A binder for this site has to meet greasy and charged side chains at close quarters. The target, UPF0235 protein ENR92_05010 from a Deltaproteobacteria bacterium, presents a strand beside a helix, with valines and phenylalanines among arginines and glutamates. All structures and binding effects described here are computed, not measured.

Target sequence: MARTFWVNVKPRARREAVVRRAQDEFLVTIHAPPADGEANRRLIELLAEFFHTAKSNIRILRGQKSRRKLIQVD

Starting nanobody: QVQLVESGGGLVQAGGSLRLSCAASGRTDLILISGWFRQAQGKEREFVATIFSFSGRTYYTNSVKGRFTISRDDATNTVYLQMNSLKPEDTAIYYCAAADYVYIRSIGSEDSYDYWGQGTQVTVSS

Predicted starting complex, target first:
């Protein structure tokens, strides 16, 4: 069953982490620079590892070019 | 903001089973990861198992795989460690730990957890 949640992305972070801010809201810190393609790719990789699932099961529904993103996990 | 209380420890014969409980109270709605560590006398505290509250994903140290099961009851904010086929080398103080964050690839480190219980003794006699 698909789940959705909000992620705020912090690029250029010293440590990569998933931090829960509310029931369906997270801060995700990533090493990658803020360039759209690289940050989004690393975010999907990190979330796939976090959920122990394939990257194809992680989709950015909204906010492709925004730090605030709506994520779906199948 | 989160208090953790372990229970269920005791003395058990080798080959036996024991179930540990970790009840969480306080601001429990943000807990993202919960786990068990253990410390045998004269040794450093070591990782046993962890469970992610949001995804349900679990991890175990190699020496307990197939014998121990971590689980979570969201209704009661309680994490369990079912320990089967116990061995004398499982004798230790078992600690519950939790955090509202996950550092990917560091879940086995004590430094990745903010909240800790006071521990419960498990003694396995040969």
């Amino acid at each position: 069953m698909a789940r959705t949640f909000w992620v705020n992305v912090k690029p250029r972070a010293r440590r990569e982490a998933v931090v829960r801010r509310a029931q369906d809201e997270f801060l995700v810190t990533i090493h990658a620079p803020p360039a759209d393609g690289e940050a989004n790719r690393r975010l999907i990789e990190l979330l796939a590892e976090f959920f122990h699932t394939a990257k194809s099961n992680i989709r950015i529904l909204r906010g492709q070019k925004s730090r605030r993103k709506l994520i779906q996990v199948d | 903001q989160v208090q953790l209380v372990e229970s269920g420890g005791g003395l058990v014969q080798a080959g036996g089973s024991l179930r540990l409980s970790c009840a969480a109270s306080g601001r429990t709605d943000l807990i993202l990861i919960s786990g068990w560590f253990r410390q045998a006398q004269g040794k450093e505290r070591e990782f046993v198992a962890t469970i992610f509250s949001f995804s349900g994903r679990t991890y175990y140290t190699n020496s307990v795989k197939g014998r121990f099961t971590i689980s979570r009851d969201d209704a009661t904010n309680t994490v369990y460690l079912q320990m089967n086929s116990l061995k004398p080398e499982d004798t230790a103080i078992y600690y519950c730990a939790a955090a509202d964050y996950v550092y990917i690839r560091s879940i086995g480190s004590e430094d990745s957890y903010d909240y800790w219980g006071q521990g419960t003794q498990v003694t396995v006699s040969s």

Numbering runs sequentially along each chain, without an antibody scheme. At the start, the binder's CDR3 loop pairs its backbone with the target strand at V18 and R20. CDR1 lies by target R20 and A22, and CDR2 by target E49 to H52. Each variant changes the binder and is compared with the reference, the best design so far.

## Positions 29, 53 and 101

What do D29V, S53R and Y101H do together? The variant ranks about level with the reference. Binder V29 gains a backbone hydrogen bond to target R20 and meets Q23, while H101 keeps the tyrosine's contact with target V19. However, binder R53 puts positive charge near target R20, and binder F54 loses its hydrogen bond to target R3. Gains and losses may cancel.

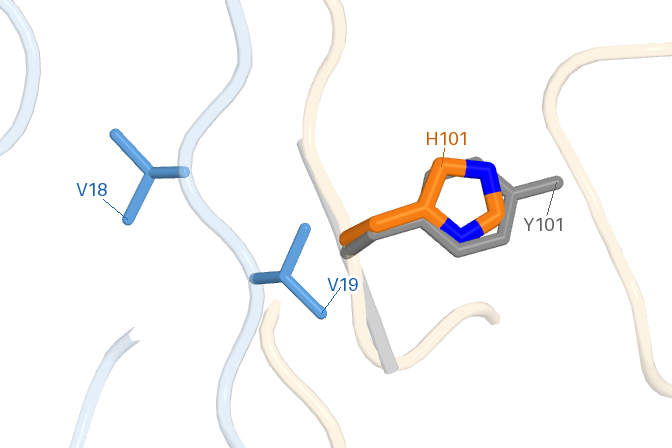
Y101H beside target V18 and V19, with the old side chain gray, the new one orange and the target blue. Here and below, any dashes link polar atoms that lie close in one sampled model; only those that persist from model to model count as bonds in the text.

## Positions 30, 32 and 103

How do L30R, L32F and Y103Q fare? They rank far lower, with no reliable placement of the binder. In the reference, binder L32 nestles among target V18, R20, F26 and F50, L30 touches target A22, and Y103 lies against target R15 and A17. A ring at 32 may be too bulky, though any of the changes could be responsible.

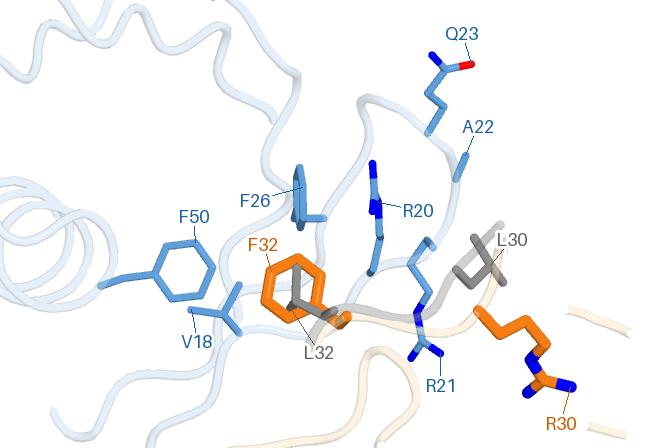
L32F and L30R laid onto the reference pose, near target V18, R20, A22, F26 and F50.

## The CDR3 tyrosines

What comes of Y101L with Y103E? The pair is computed to be strongly unfavorable, and the binding pose is uncertain. Both changes remove rings that cover the target strand, at V19 and at R15 and A17. Glutamate could in principle pair with target R15, but offers little of tyrosine's flat surface.

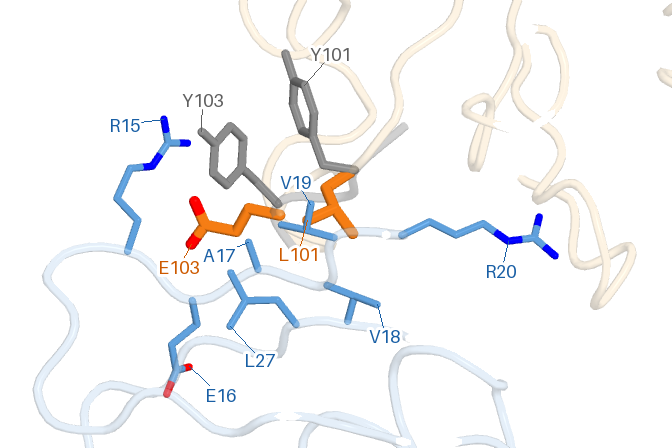
Y103E and Y101L laid onto the reference pose, along target R15 to R20.

## The CDR1 leucines

What about L30P with L32Y? This variant ranks far lower and has no dependable pose. Proline restricts the binder's backbone beside target A22, and tyrosine brings bulk and a hydroxyl to the greasy patch around target F26 and F50. Either might disturb the fit.

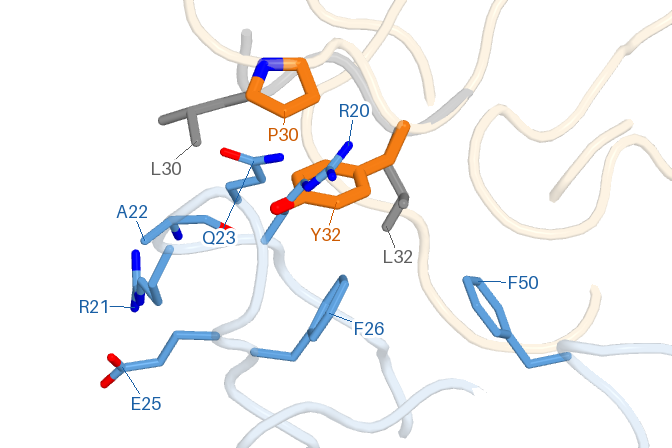
L32Y and L30P laid onto the reference pose, near target R20, A22, F26 and F50.

## Positions 32, 52 and 105

Where do L32F, F52L and R105E leave the design? It ranks lower, again without a trustworthy pose. Binder L32 and F52 both touch target F50 in the reference, and exchanging their side chains need not preserve that fit. R105E also turns a salt bridge with target E49 into possible repulsion.

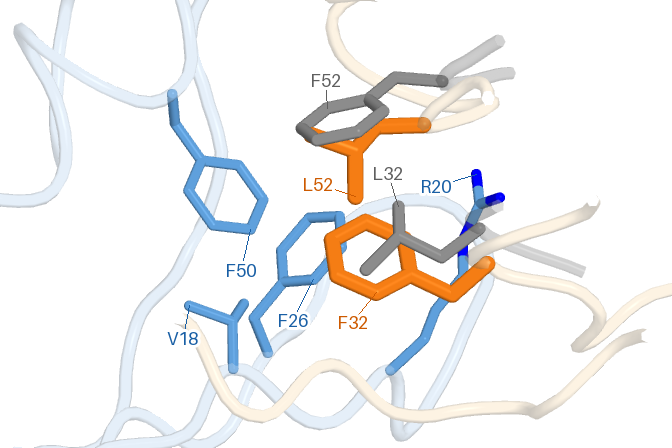
L32F and F52L near target V18, R20, F26 and F50.

## Positions 30, 32 and 57

What is the effect of L30P, L32F and R57K? The combination is computed to be highly unfavorable, and its placement is unresolved. Besides altering the leucines at the interface, it removes binder R57, which hydrogen-bonds to target H52 and the backbone of target E49. The leucines look sensitive, but their roles are not isolated.

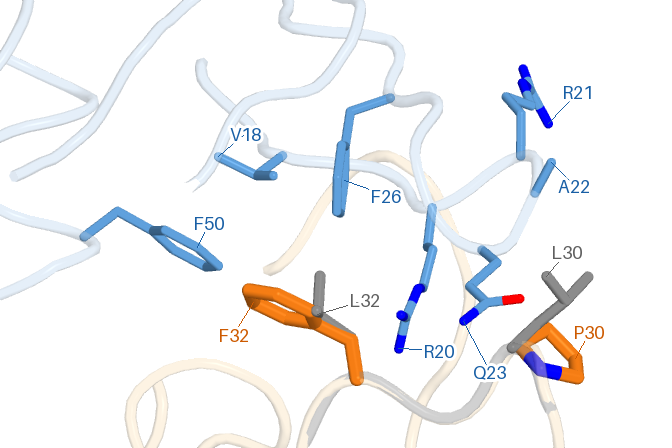
L32F and L30P laid onto the reference pose, near target V18, R20, A22, F26 and F50.

## Positions 55 and 101

How does S55G with Y101W compare? It ranks lower. Glycine gives up the serine's contact with target F51, while tryptophan still rests on target V19. Binder I104 gains a backbone hydrogen bond to target E16, but binder L32 leaves target F26 and binder F54 loses its bond to target R3, suggesting a small shift in fit.

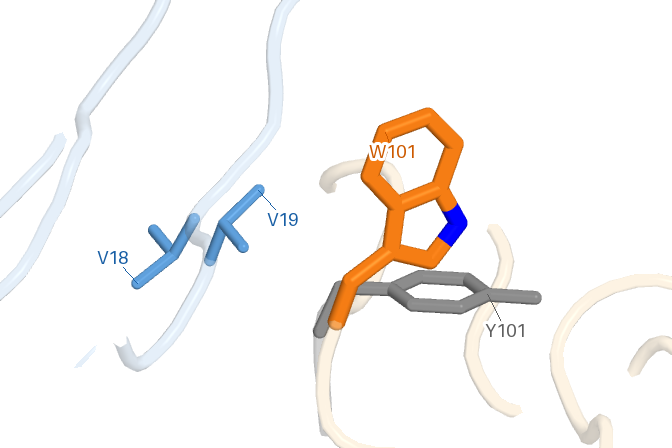
Y101W beside target V18 and V19.

## Positions 57 and 59

What happens with R57K and Y59M? The result is computed to be unfavorable. Lysine still lies against target H52 but loses the arginine's hydrogen bonds, and methionine drops a faint contact with target E49. Binder R105's salt bridge to target E49 goes too. Keeping the charge at 57 apparently does not reproduce arginine's broad hydrogen-bonding group.

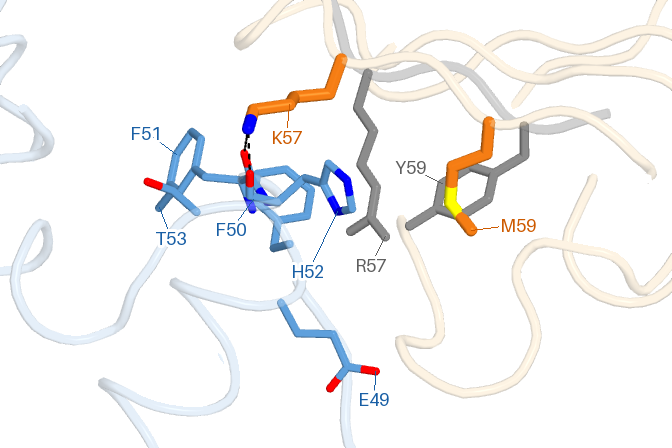
R57K and Y59M near target E49 to T53.

## Positions 54 and 101

What do F54E and Y101F bring? The variant ranks higher and becomes the reference. In CDR2, binder F54 lay against target R3, F5, F26 and F51. The glutamate instead forms salt bridges with target R3 and R20 while touching F50 and F51, so it suits both the charged and greasy neighbors.

Binder F101 keeps the contact with target V19, which needs no hydroxyl. Elsewhere, binder S106 gains a hydrogen bond and D111 a salt bridge, both to target R15. Neither change can take sole credit.

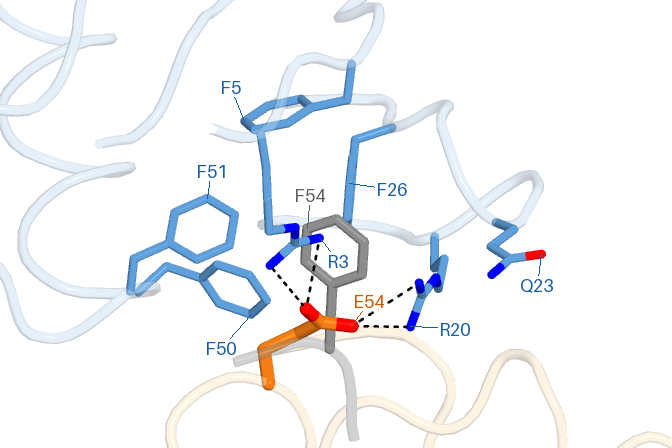
F54E among target R3, F5, R20, F26, F50 and F51.

## Positions 29 and 100

What follows from D29N and D100N? The pair is computed to be favorable, and both are carried forward. Each replaces an acid with a neutral amide of similar size. Binder N29 only grazes target R20 and Q23, and N100 keeps the backbone hydrogen bond to target R20. These nearly unchanged contacts do not explain the gain.

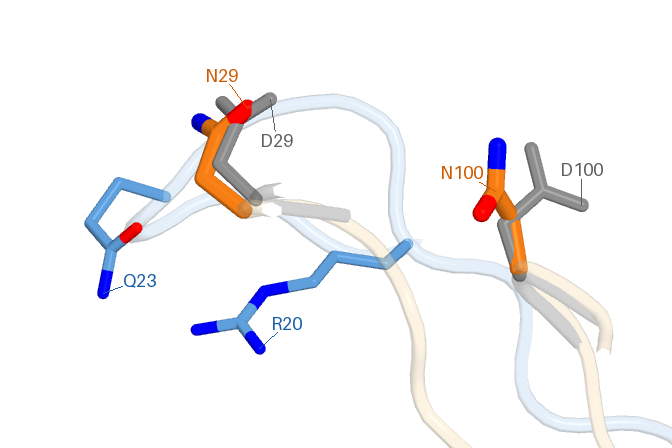
D100N and D29N near target R20 and Q23.

## Positions 30 and 103

How do L30F and Y103M perform? They rank far lower. Binder F30 touches target R20, R21 and A22, as the leucine does in this reference. Methionine keeps contact with target R15 but loses A17, and binder S106 no longer hydrogen-bonds to target R15. The tyrosine ring may help organize this end of the site, although F30 could share the blame.

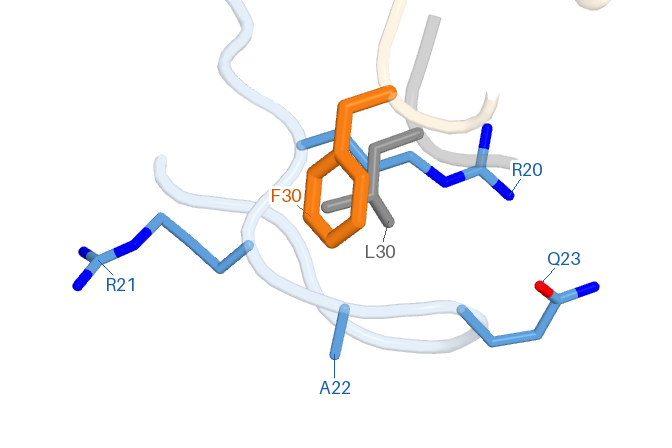
L30F beside target R20 to Q23.

## Positions 30, 57 and 104

What do L30N, R57H and I104L add up to? The variant ranks lower. Binder N30 retains target R20 but loses R21 and A22, and H57 touches target H52 without the hydrogen bond. Binder L104 meets target L46, E49 and F50 just as isoleucine does, so the other changes are likelier causes.

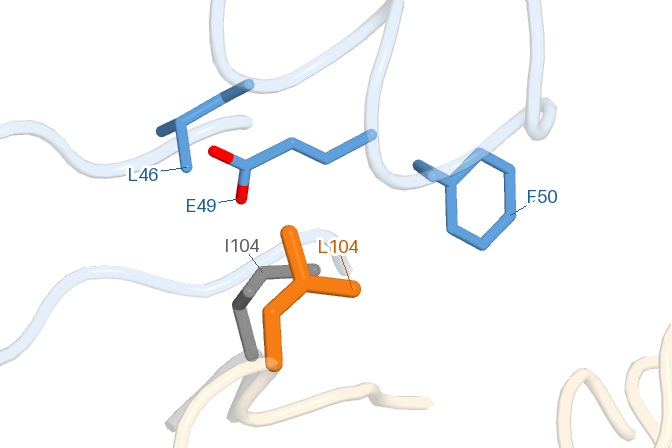
I104L against target L46, E49 and F50.

## Positions 29 and 106

How does N29Q with S106Y come out? It is computed to be unfavorable. Glutamine remains peripheral, brushing target R20 but no longer Q23. Tyrosine loses the serine's hydrogen bond to target R15 and finds no lasting partner, which is the more plausible cost.

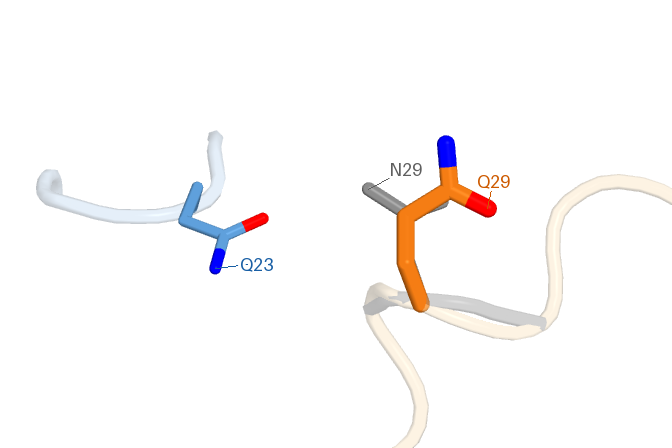
N29Q near target Q23.

## Positions 54 and 112

What do E54N and S112N do? The ranking is essentially unchanged, so the reference stays. Asparagine at 54 keeps target F50 but loses F51 and the salt bridges to target R3 and R20. Binder N112 gives up only a glancing contact with target R15. Those salt bridges therefore seem less important than they look.

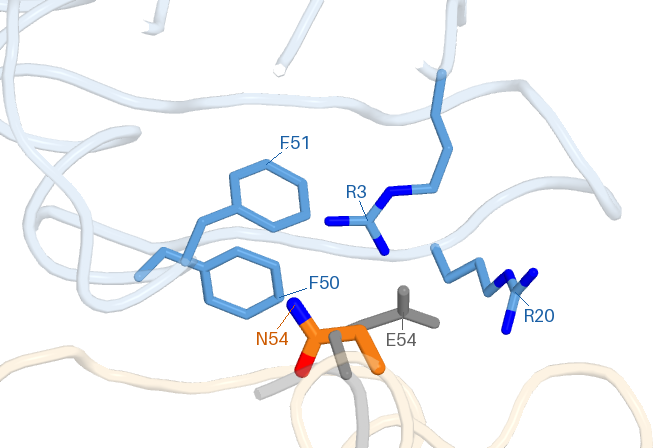
E54N near target R3, R20, F50 and F51.

## Positions 32 and 105

What is the outcome of L32K with R105S? The design ranks far lower and cannot be placed reliably. Lysine would put a positive charge among target V18, F26 and F50, close to target R20, which is probably costly. Serine also removes the arginine that pairs with target E49.

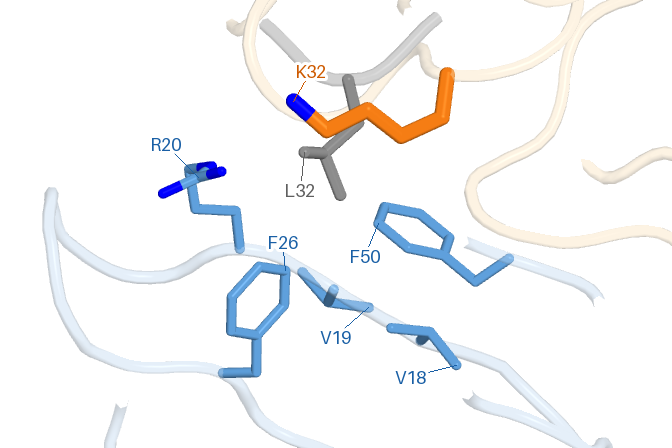
L32K among target V18, V19, R20, F26 and F50.

## Positions 105, 106 and 110

How do R105G, S106D and E110L fare? This CDR3 variant ranks higher and becomes the reference. Aspartate turns the serine's hydrogen bond with target R15 into a salt bridge. Glycine surrenders the bridge to target E49, and position 110 makes no sustained contact before or after.

Binder I104 leaves target E49 and F50, keeps L46, and gains a backbone hydrogen bond to target E16. Glycine's flexibility may allow this longer strand pairing, though the changes are not tested separately.

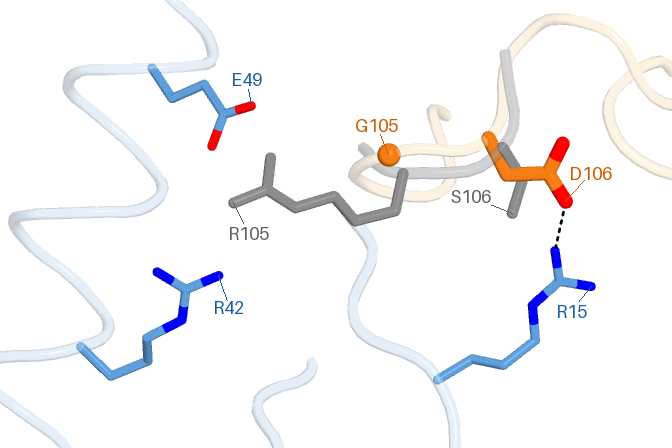
S106D and R105G near target R15, R42 and E49.

## Positions 29 and 108

What comes of N29E and G108E? They are computed to be about neutral, and neither is kept. Binder E29 only skims target R20, forming no salt bridge, and position 108 still has no persistent partner. Both new acids seem too peripheral to matter.

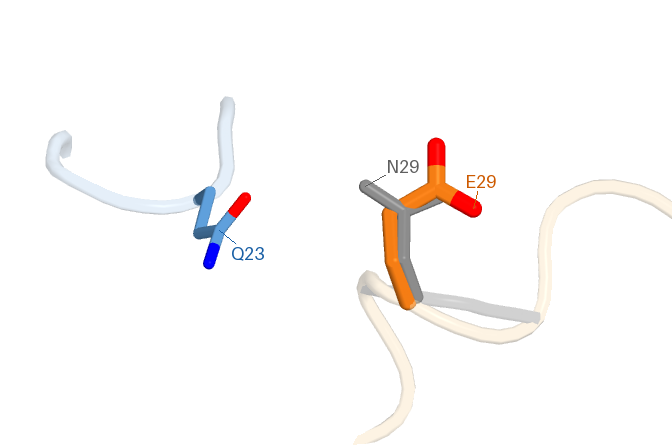
N29E near target Q23.

## Positions 29, 107 and 111

And N29E with I107T and D111E? The variant ranks much the same, leaving the reference in place. Binder E29 again just skims target R20, and position 107 stays clear of the target. Lengthening binder D111 loses its salt bridge to target R15, perhaps tolerably because binder D106 also pairs with that arginine.

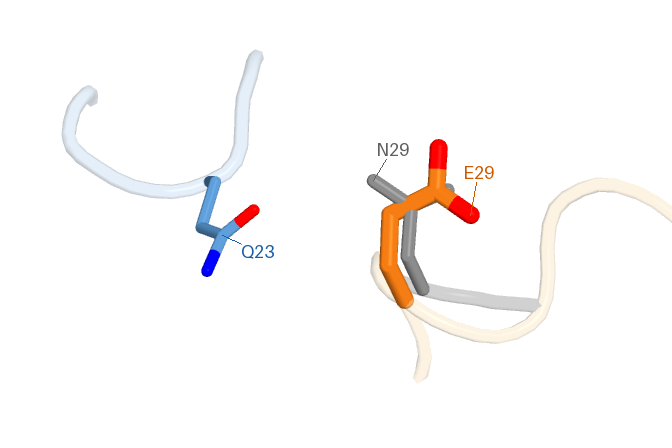
N29E beside target Q23.

## The overall best design

The best design carries D29N, F54E, D100N, Y101F, R105G, S106D and E110L. It ranks far higher than the start, and its interface is predicted with confidence.

Final sequence: QVQLVESGGGLVQAGGSLRLSCAASGRTNLILISGWFRQAQGKEREFVATIFSESGRTYYTNSVKGRFTISRDDATNTVYLQMNSLKPEDTAIYYCAAANFVYIGDIGSLDSYDYWGQGTQVTVSS

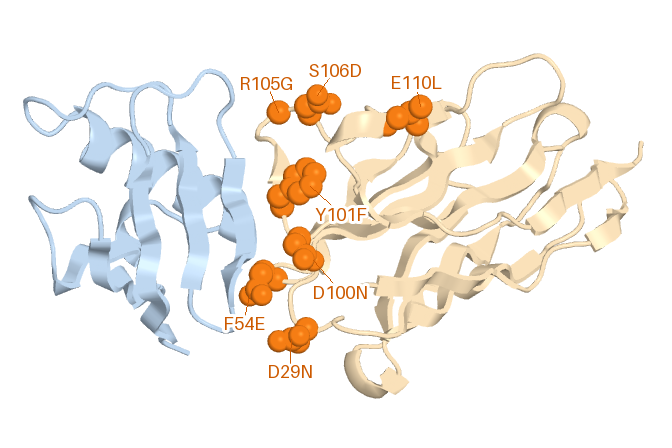
The final complex, with the target pale blue, the binder pale orange and side chains that differ from the start as orange spheres.

## What this target wants

The predictions favor a CDR3 that pairs with the target strand, with binder N100, V102 and I104 bonding through their backbones to target R20, V18 and E16. Between them, they favor a modest ring at binder 101 over target V19 and tyrosine at 103 over target R15 and A17.

Binder L32, F52 and V102 supply hydrophobic cover for target F50, and I104 for target L46. Binder L30 lies along target R20 to A22, and R57 hydrogen-bonds to target H52. Acids at binder 54, 106 and 111 suit target R3, R20 and R15, although the salt bridges from 54 and 111 appear individually dispensable, and the best design does without one to target E49.

The predictions argue against rings or charge at binder 32, a bulky ring at 106, and replacing L30, R57 or Y103. Every variant with such a change ranks lower, but always alongside other changes, so these cautions remain inferences.